# Changing a helical minibinder against an ERF1_1 domain-containing protein

The target is an ERF1_1 domain-containing protein from Rhabditida, possibly a single domain of it.

Target sequence: MKQFKRYIDKDGAGDVTLVCDEAEDMWHVYNLVRVGDTVRCTTIRKVTAESSTGSTSSQRVHTTLSVCVETVDFDGVACILHLKGKSVAENEYVKKGQYHTLDIAVGRKFQLSKQCWDSIDLDRLNLALDVCFNMLLHNKI

Starting binder sequence: GKKERKRLIKEAKQYEKKVEYYRKRTFNIMVIENEIRNALVQDSGKLSKKEIKILQKLHKKALKEFKKANKEYKKYKRKGLKVLAKI

The predicted pose of the binder on its target:
């Protein structure tokens, strides 16, 4: 797992920006995300338009979703974390307060925001980011 | 010399076993704690009052066991890193 940014203030409020590199990291994220957290991710959405001649066209649009999580569901077989909740931001394609499902997968950068990062949350995050001891030993040999 | 290096490598491999054991234990307890918490938060309407009380007790136990396992993981990793620095 890679961390690109960490900001946690004195009150424990803040965010981290992460990417999962492997399947075990997805289990760490599943264990870290809680109902009430905000998750922000840029996704590609297919927007389909029908022409006046009856033909259809589709366009891929980069859309940023920020969701206040109400449901956490992990598909361990597909290795996809489904986060359902209300959008807390708006843009051209997303209205504030609308329900969305945000999918987190390996290789997708996301921001996780908590109102309070307690010691357990930090221990979980640090365990996920920690360098494997067997790799350090192997490099010394 | 070579004899001391072999001794340090052997000691580091013993710490590797402890570190990996407690890393896996800590991770497995986190999965259990998270599954219980998600059931209590997201699926409580499907649970009886008796089931809720049992899960609340198990959740508190899981948090205790997580803290213990994570403390052991950190301890053995620190000790292992000290040995590794001598190699």
């Amino acid at each position: 797992m890679k961390q690109f940014k960490r900001y946690i203030d004195k009150d424990g409020a803040g965010d981290v920006t992460l990417v999962c590199d492997e399947a075990e990291d997805m289990w760490h994220v599943y264990n870290l995300v809680r109902v009430g957290d905000t998750v922000r991710c840029t996704t590609i959405r297919k927007v389909t338009a029908e022409s006046s001649t009856g033909s259809t066209s589709s366009q891929r649009v980069h859309t940023t979703l920020s969701v206040c999580v109400e449901t956490v569901d992990f598909d361990g077989v597909a290795c996809i974390l489904h986060l359902k909740g209300k959008s807390v931001a708006e843009n051209e394609y997303v209205k504030k307060g609308q329900y969305h499902t945000l999918d987190i997968a390996v290789g997708r950068k996301f921001q996780l925001s908590k109102q309070c990062w307690d010691s357990i949350d930090l221990d979980r995050l640090n365990l996920a980011l920690d360098v494997c001891f067997n790799m350090l030993l192997h490099n010394k040999i | 010399g070579k004899k001391e290096r072999k001794r340090l490598i052997k000691e580091a491999k013993q710490y590797e076993k402890k570190v990996e054991y407690y890393r896996k234990r800590t991770f497995n307890i986190m999965v259990i704690e998270n599954e219980i918490r998600n059931a209590l938060v997201q699926d409580s309407g499907k649970l009886s009052k008796k089931e809720i009380k049992i899960l609340q007790k198990l959740h508190k136990k899981a948090l205790k066991e997580f803290k213990k396992a994570n403390k052991e993981y950190k301890k053995y990793k620190r000790k292992g890193l000290k040995v590794l620095a001598k190699i």

Every structure and effect on binding described here comes from computation, not experiment.

## Binder helix 2 and the target's Asp123 to Phe133

The first mutant combines R37S, Q42D, Y73R and K74R, and is a much poorer predicted binder than the starting design, which remains the template. In helix 1, Ser37 hardly reaches target Arg34, and Asp42 gives up glutamine's packing on target Val35 and Thr71 and its hydrogen bond to the Val72 backbone. In helix 2, Arg73 still lies against target Leu127 and trades a hydrogen bond with Asp130 for a salt bridge, but Arg74 loses lysine's salt bridge to target Asp123. No one change can be blamed.

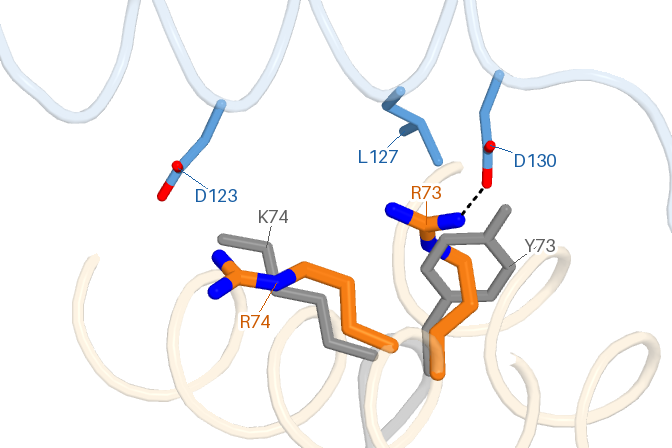
Y73R and K74R near target Asp123, Leu127 and Asp130, with old side chains in gray, new ones in orange and target residues in blue. In every panel, a dashed line is a polar contact in that particular model; the text counts only contacts that most of the models share.

With Y73A alone, predicted binding is much weaker. Tyrosine rests on target Leu127 and hydrogen-bonds to Asp130, whereas alanine is too short for either. Binder Val19 and Thr26 also lose their packing on target Phe133 and Leu127, suggesting that the ring helps seat both helices.

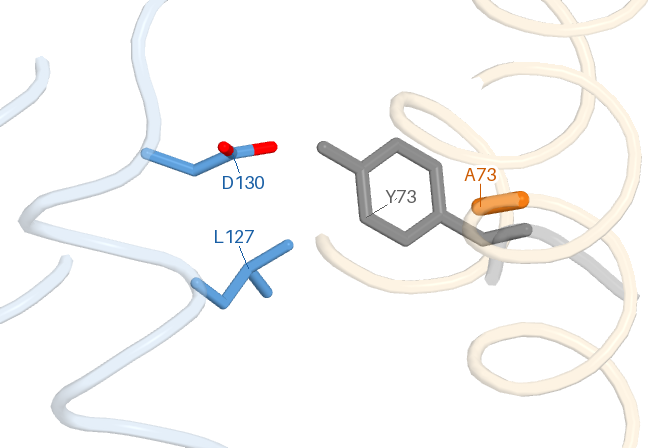
Y73A with target Leu127 and Asp130.

K77Y gives a better predicted binder and becomes the template. Lysine packs against target Asp130, forms a salt bridge with it and hydrogen-bonds to the Val131 backbone. Tyrosine gives up the salt bridge, keeps the other interactions and adds packing on target Phe133, which binder Leu81 no longer contacts. Binder Leu84 also gains a backbone hydrogen bond to target Lys140. An aromatic ring with a polar tip seems well matched to this junction of loop backbone and hydrophobic helix.

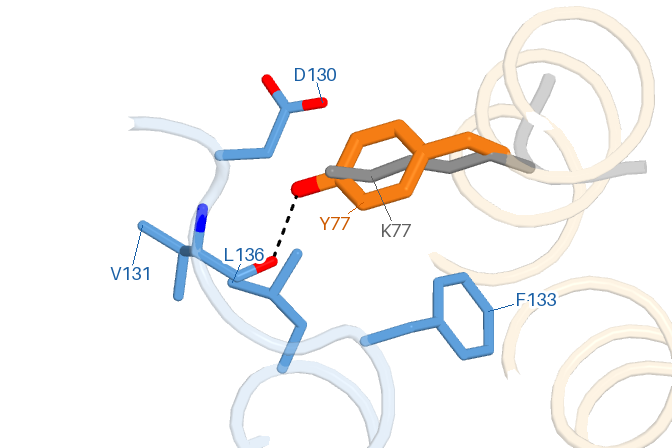
K77Y with target Asp130, Val131, Phe133 and Leu136.

## Along binder helix 1

N38R is predicted to be neutral, so the K77Y template stays. Asparagine hydrogen-bonds to target Tyr30, while arginine only grazes Tyr30 and Val72. Binder Glu35 also loses its hydrogen bond to Tyr30, but binder Arg37 gains one to the target Val33 backbone, which may compensate.

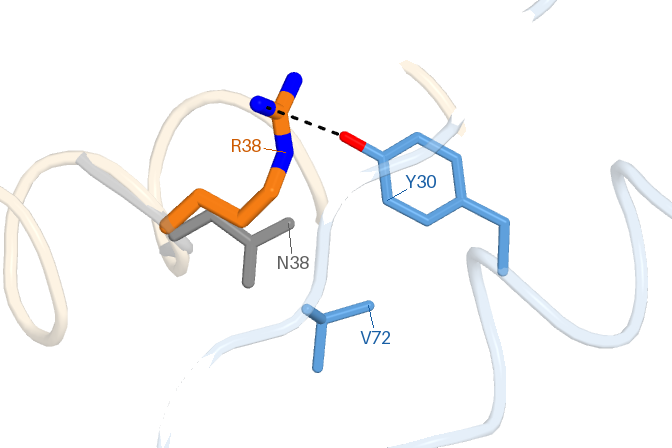
N38R with target Tyr30 and Val72.

Predicted binding is about the same with V31Q, which is not kept. Valine packs on target Trp27, and the more polar glutamine merely brushes Trp27 and Asn31. That small hydrophobic contact appears dispensable.

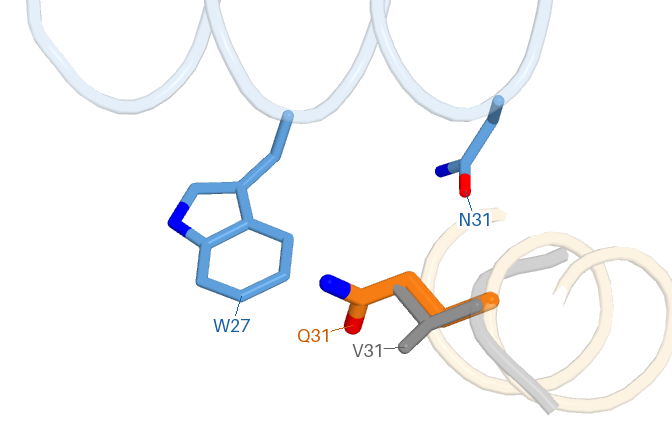
V31Q with target Trp27 and Asn31.

E16R reverses a charge, yet predicted binding is essentially unchanged and the template stands. Both side chains lie across target Phe133, Asn134 and Leu137, and arginine adds a hydrogen bond to Asn134. The methylene groups they share may matter more here than the charge at the tip.

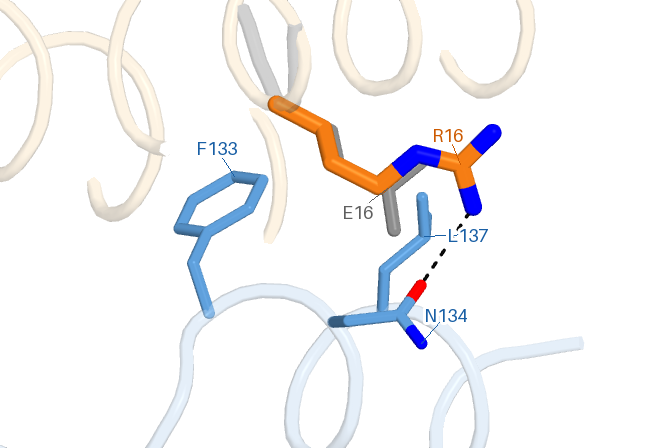
E16R with target Phe133, Asn134 and Leu137.

Together, N34Q, E35L, R37D and V41T are predicted to be neutral and are not adopted. Gln34 retains hydrogen bonds to the target's Tyr30 backbone and Arg34, and exchanges one to Asn31 for one to the Val33 backbone. Asp37 turns a like-charge encounter with target Arg34 into a salt bridge. Against this, Leu35 packs on target Tyr30 without glutamate's hydrogen bond, and Thr41 loses most of valine's contact with target Val35. Gains and losses may cancel.

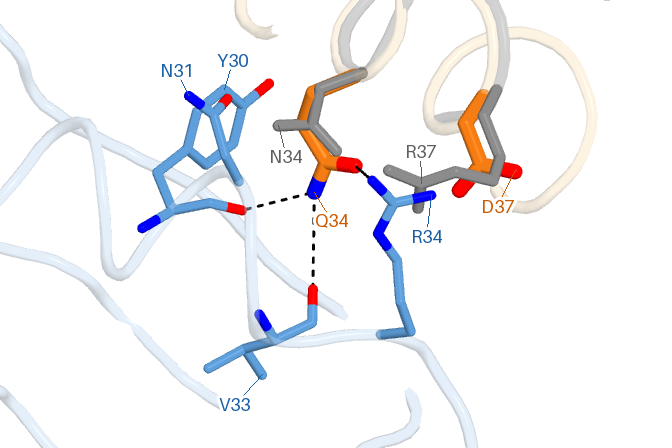
N34Q and R37D with target Tyr30, Asn31, Val33 and Arg34.

## Toward the ends of the interface

The mutant with E16Q, Q42S, L63I and L84S is a far poorer predicted binder and is set aside. Gln16 keeps its packing and hydrogen-bonds to target Asn134, while Ile63 settles against target Ile120. However, Ser42 loses the contacts with target Val35, Thr71 and Val72, and Ser84 largely vacates the patch of target Phe133, Leu136, Leu137 and Lys140 that leucine covers. Shortening side chains at both ends of the interface is a plausible cause, though neither change is isolated.

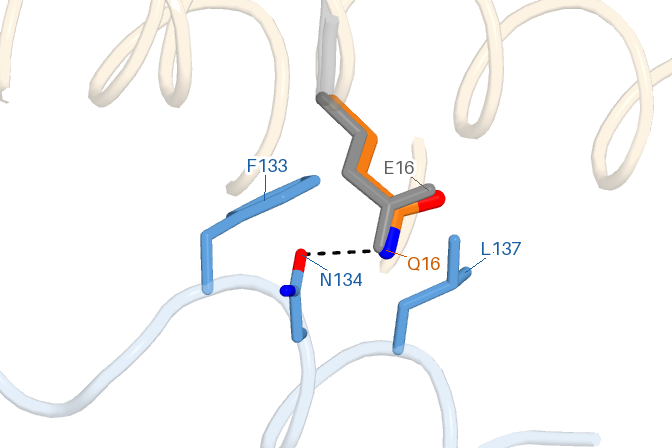
E16Q with target Phe133, Asn134 and Leu137.

L58E leaves predicted binding where it was and is not carried forward. Neither leucine nor glutamate makes a lasting target contact from this helix 2 position, which probably explains the tolerance.

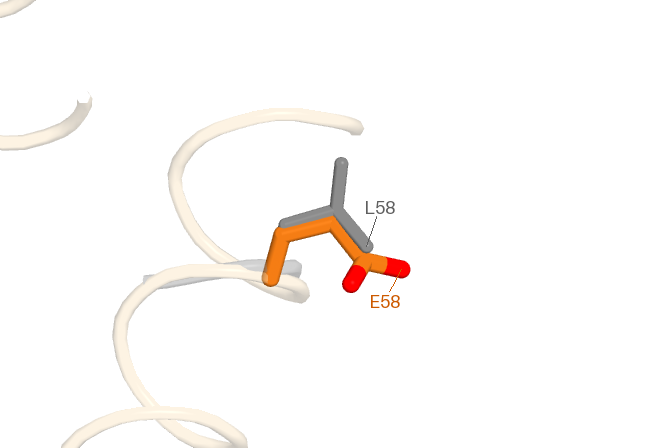
L58E, with no target residue close enough to be drawn.

Combining A12L, R23Q, F27Y and N34D makes predicted binding much weaker, and the template is retained. The mutant cannot be placed on the target with confidence, so its contacts are unknown. In the template, Ala12 sits near target Phe133 and Leu137, Arg23 forms a salt bridge with target Glu24, and Phe27 packs on target Glu24, Trp27 and His28. Binder Asn34 hydrogen-bonds to target Asn31, Arg34 and the Tyr30 backbone. Aspartate lacks asparagine's side-chain donor, but any of the changes could contribute.

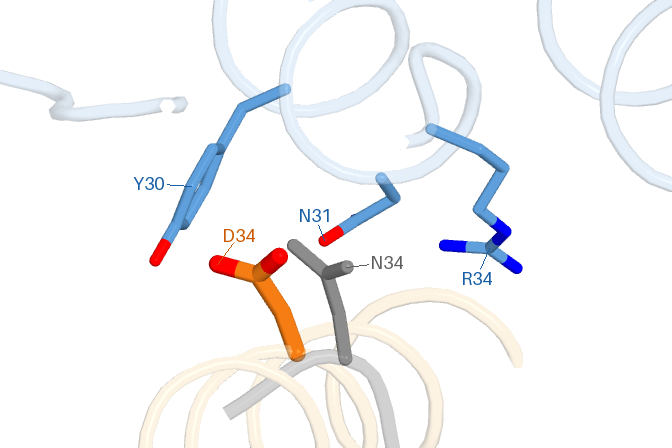
N34D, laid onto the template's pose, with target Tyr30, Asn31 and Arg34.

## The target's aromatic side chains

Y77F is predicted to be deleterious, so tyrosine stays. Phenylalanine packs on target Phe133 and Leu136 but loses the Asp130 contact and the hydrogen bond to the Val131 backbone. Binder Leu84's backbone hydrogen bond to target Lys140 also disappears. Since lysine offers a donor without a ring and phenylalanine a ring without a donor, tyrosine's advantage probably lies in having both.

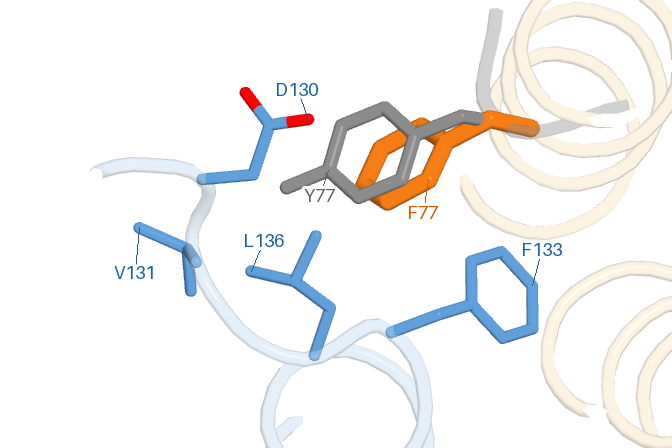
Y77F with target Asp130, Val131, Phe133 and Leu136.

F27Y on its own yields a poorer predicted binder and is dropped. The ring still packs on target Glu24, Trp27 and His28, so its own contacts do not explain the result. Further along helix 1, binder Val31 leaves target Trp27, and binder Asn34 and Glu35 lose hydrogen bonds to target Tyr30. The added hydroxyl may nudge the helix out of place.

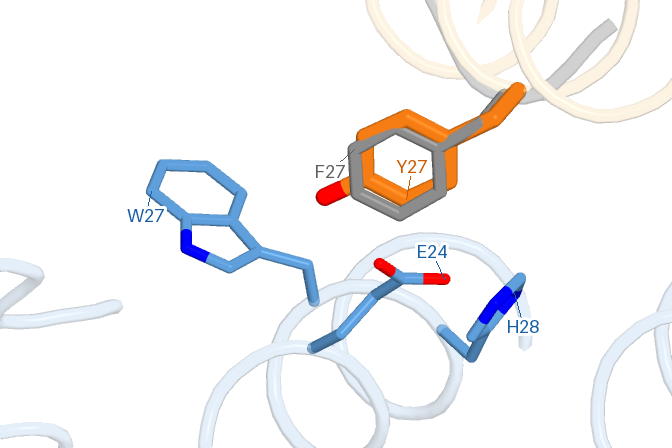
F27Y with target Glu24, Trp27 and His28.

Predicted binding is far weaker with R5Y, E16L, E35W and G80V, and none is kept. Tyr5 packs on target Ile141 in place of arginine's hydrogen bond to the Lys140 backbone, while binder Ile9 loses its contact with Ile141. Leu16 covers target Phe133 and Leu137 but misses Asn134, Trp35 loses touch with target Tyr30, and Val80 adds packing on target Phe133. The extra hydrophobic bulk apparently fails to repay the lost interactions, though the individual effects are unresolved.

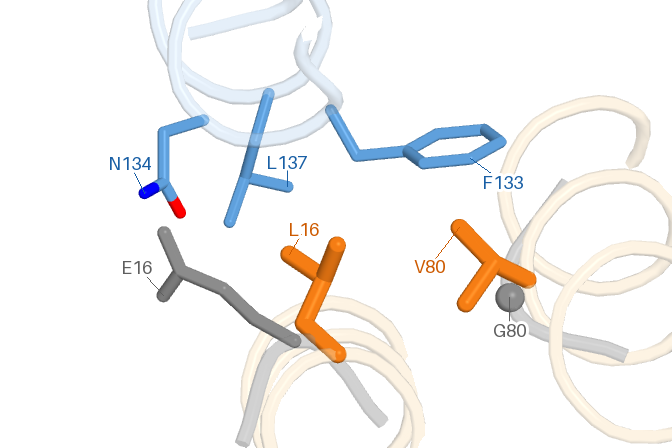
E16L and G80V with target Phe133, Asn134 and Leu137.

V31L is neither a better nor a poorer predicted binder, and the template holds. Leucine packs on target Trp27 as valine does. Taken with V31Q, this suggests that binder position 31 is permissive.

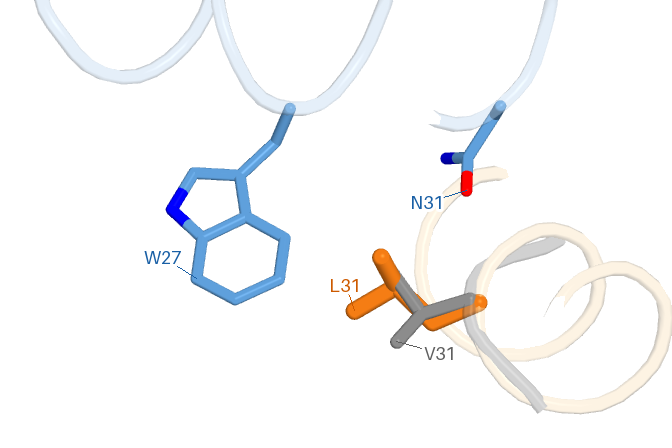
V31L with target Trp27 and Asn31.

F27N is predicted to be deleterious and is not retained. The small polar side chain only skims target Glu24, His28 and Leu127, and leaves Trp27 altogether. As with tyrosine, binder Asn34 and Glu35 lose hydrogen bonds to target Tyr30. Both results suggest that a polar group at binder position 27 unsettles this stretch of helix 1.

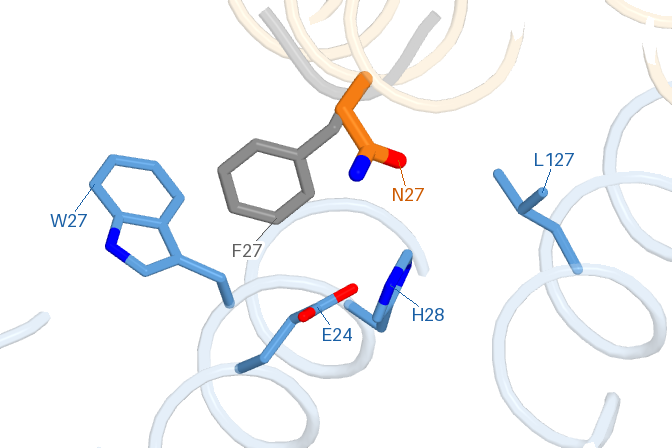
F27N with target Glu24, Trp27, His28 and Leu127.

## Around target Arg124 and the flanks of helix 1

The combination of M30G, E33K, R37E and L63M has weaker predicted binding and is discarded. Gly30 removes methionine's packing on target Arg124 and Leu127, and glycine generally destabilizes helices. Lys33 puts a positive charge beside target Arg34 and Arg124, where glutamate forms salt bridges. Glu37 scarcely meets target Arg34, while Met63 gains packing on target Ile120. Lost packing and charge repulsion are both reasonable suspects.

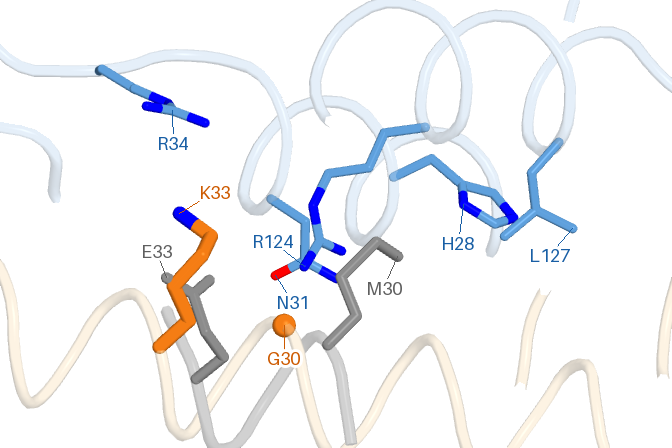
M30G and E33K with target His28, Asn31, Arg34, Arg124 and Leu127.

Y15L, M30Q, N70H and K74V are jointly predicted to be neutral, leaving the template in place. Gln30 exchanges methionine's contact with target Leu127 for one with Asn31, and both packs on and hydrogen-bonds to target Arg124. His70 stays against target Asp123 without asparagine's hydrogen bond, and Val74 loses the salt bridge to it. Leu15 gives up only a marginal contact with target Phe133. Either the polar links to Asp123 matter little or Gln30 offsets their loss.

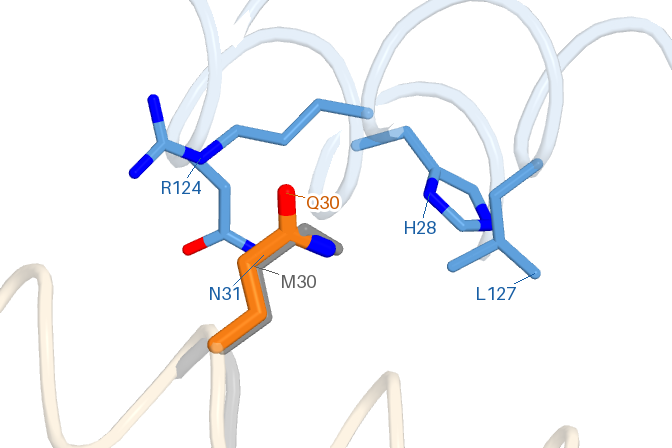
M30Q with target His28, Asn31, Arg124 and Leu127.

With F27M, M30Q, V31Q and N38R, predicted binding is stronger, and this mutant becomes the template. Met27 stays nonpolar but packs only on target His28, so phenylalanine's wider footprint is not essential in this setting. Gln30 again packs on target Asn31 and Arg124 and hydrogen-bonds to the latter, while Gln31 makes only glancing contact. Arg38 now packs on target Tyr30 and hydrogen-bonds to both Tyr30 and the Val72 backbone, which it does not do as a lone change. Binder Asn34 adds packing on target Tyr30 and binder Arg37 bonds to the target Val33 backbone, although binder Glu35 loses its bond to Tyr30.

V31Q and N38R are each predicted to be neutral alone, and M30Q appears earlier in a neutral combination. Flexible methionine may let the others settle, but F27M is never tried alone, so the credit belongs to the set.

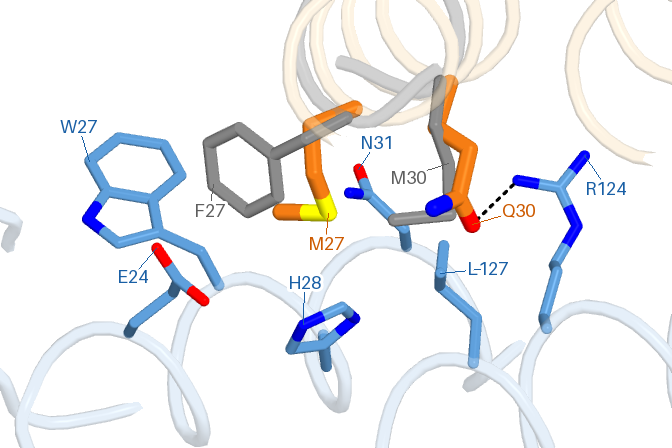
M30Q and F27M with target Glu24, Trp27, His28, Asn31, Arg124 and Leu127.

A12N, E16L, R37G and Q42I make a much poorer predicted binder than this new template and are not kept. No reliable binding pose emerges, so only the starting contacts can be described. Binder Ala12 and Glu16 face target Phe133 and Leu137, Arg37 hydrogen-bonds to the backbone of target Asn31 and Val33, and Gln42 to that of target Val72. Glycine and isoleucine cannot supply those side-chain hydrogen bonds, which may be part of the cause.

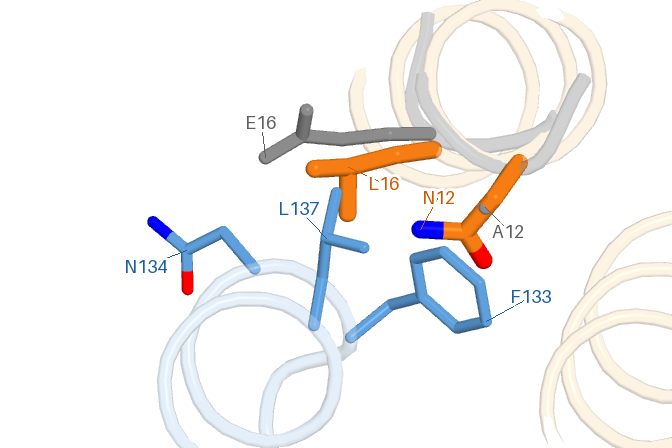
E16L and A12N, laid onto the template's pose, with target Phe133, Asn134 and Leu137.

## The interface as a whole

The best design carries F27M, M30Q, V31Q, N38R and K77Y. It is a far better predicted binder than the starting design, with a confidently modelled interface.

Its sequence: GKKERKRLIKEAKQYEKKVEYYRKRTMNIQQIENEIRRALVQDSGKLSKKEIKILQKLHKKALKEFKKANKEYKKYYRKGLKVLAKI

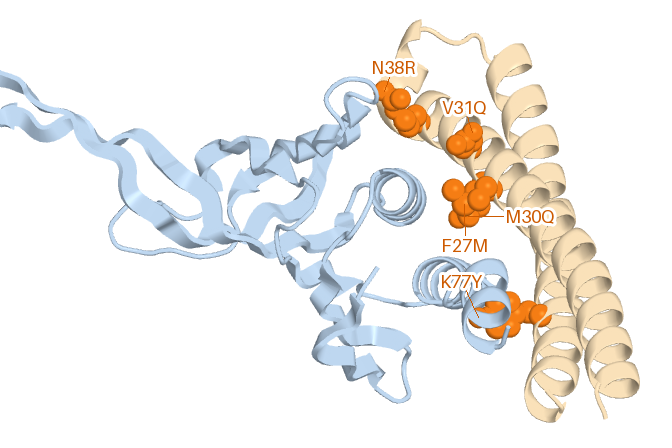
The whole final complex, with the target in pale blue, the binder in pale orange and side chains that differ from the start as orange spheres.

The predictions favor rings with polar tips in binder helix 2, where the evidence is clearest. Tyr73 spans target Leu127 and Asp130, and Tyr77 joins packing on target Phe133 to a hydrogen bond with the Val131 backbone. Less directly, they support keeping binder Leu84 on the target's Phe133, Leu136 and Leu137 patch, and a long side chain such as glutamate or arginine at binder position 16.

In helix 1, they favor nonpolar Met27 by target His28, together with Gln30 against target Arg124 and Arg38 reaching target Tyr30 and Val72. Binder Glu33 complements target Arg124, while binder Asn34 and Gln42 supply amides for the target's backbone. Binder positions 31 and 58 appear tolerant.

The single changes to avoid, on these predictions, are alanine at binder position 73, phenylalanine at 77, and tyrosine or asparagine at 27. Replacing binder Ala12 or Gln42, shrinking position 30 or 84, and making position 33 positive also warrant caution, although that evidence comes only from combined changes.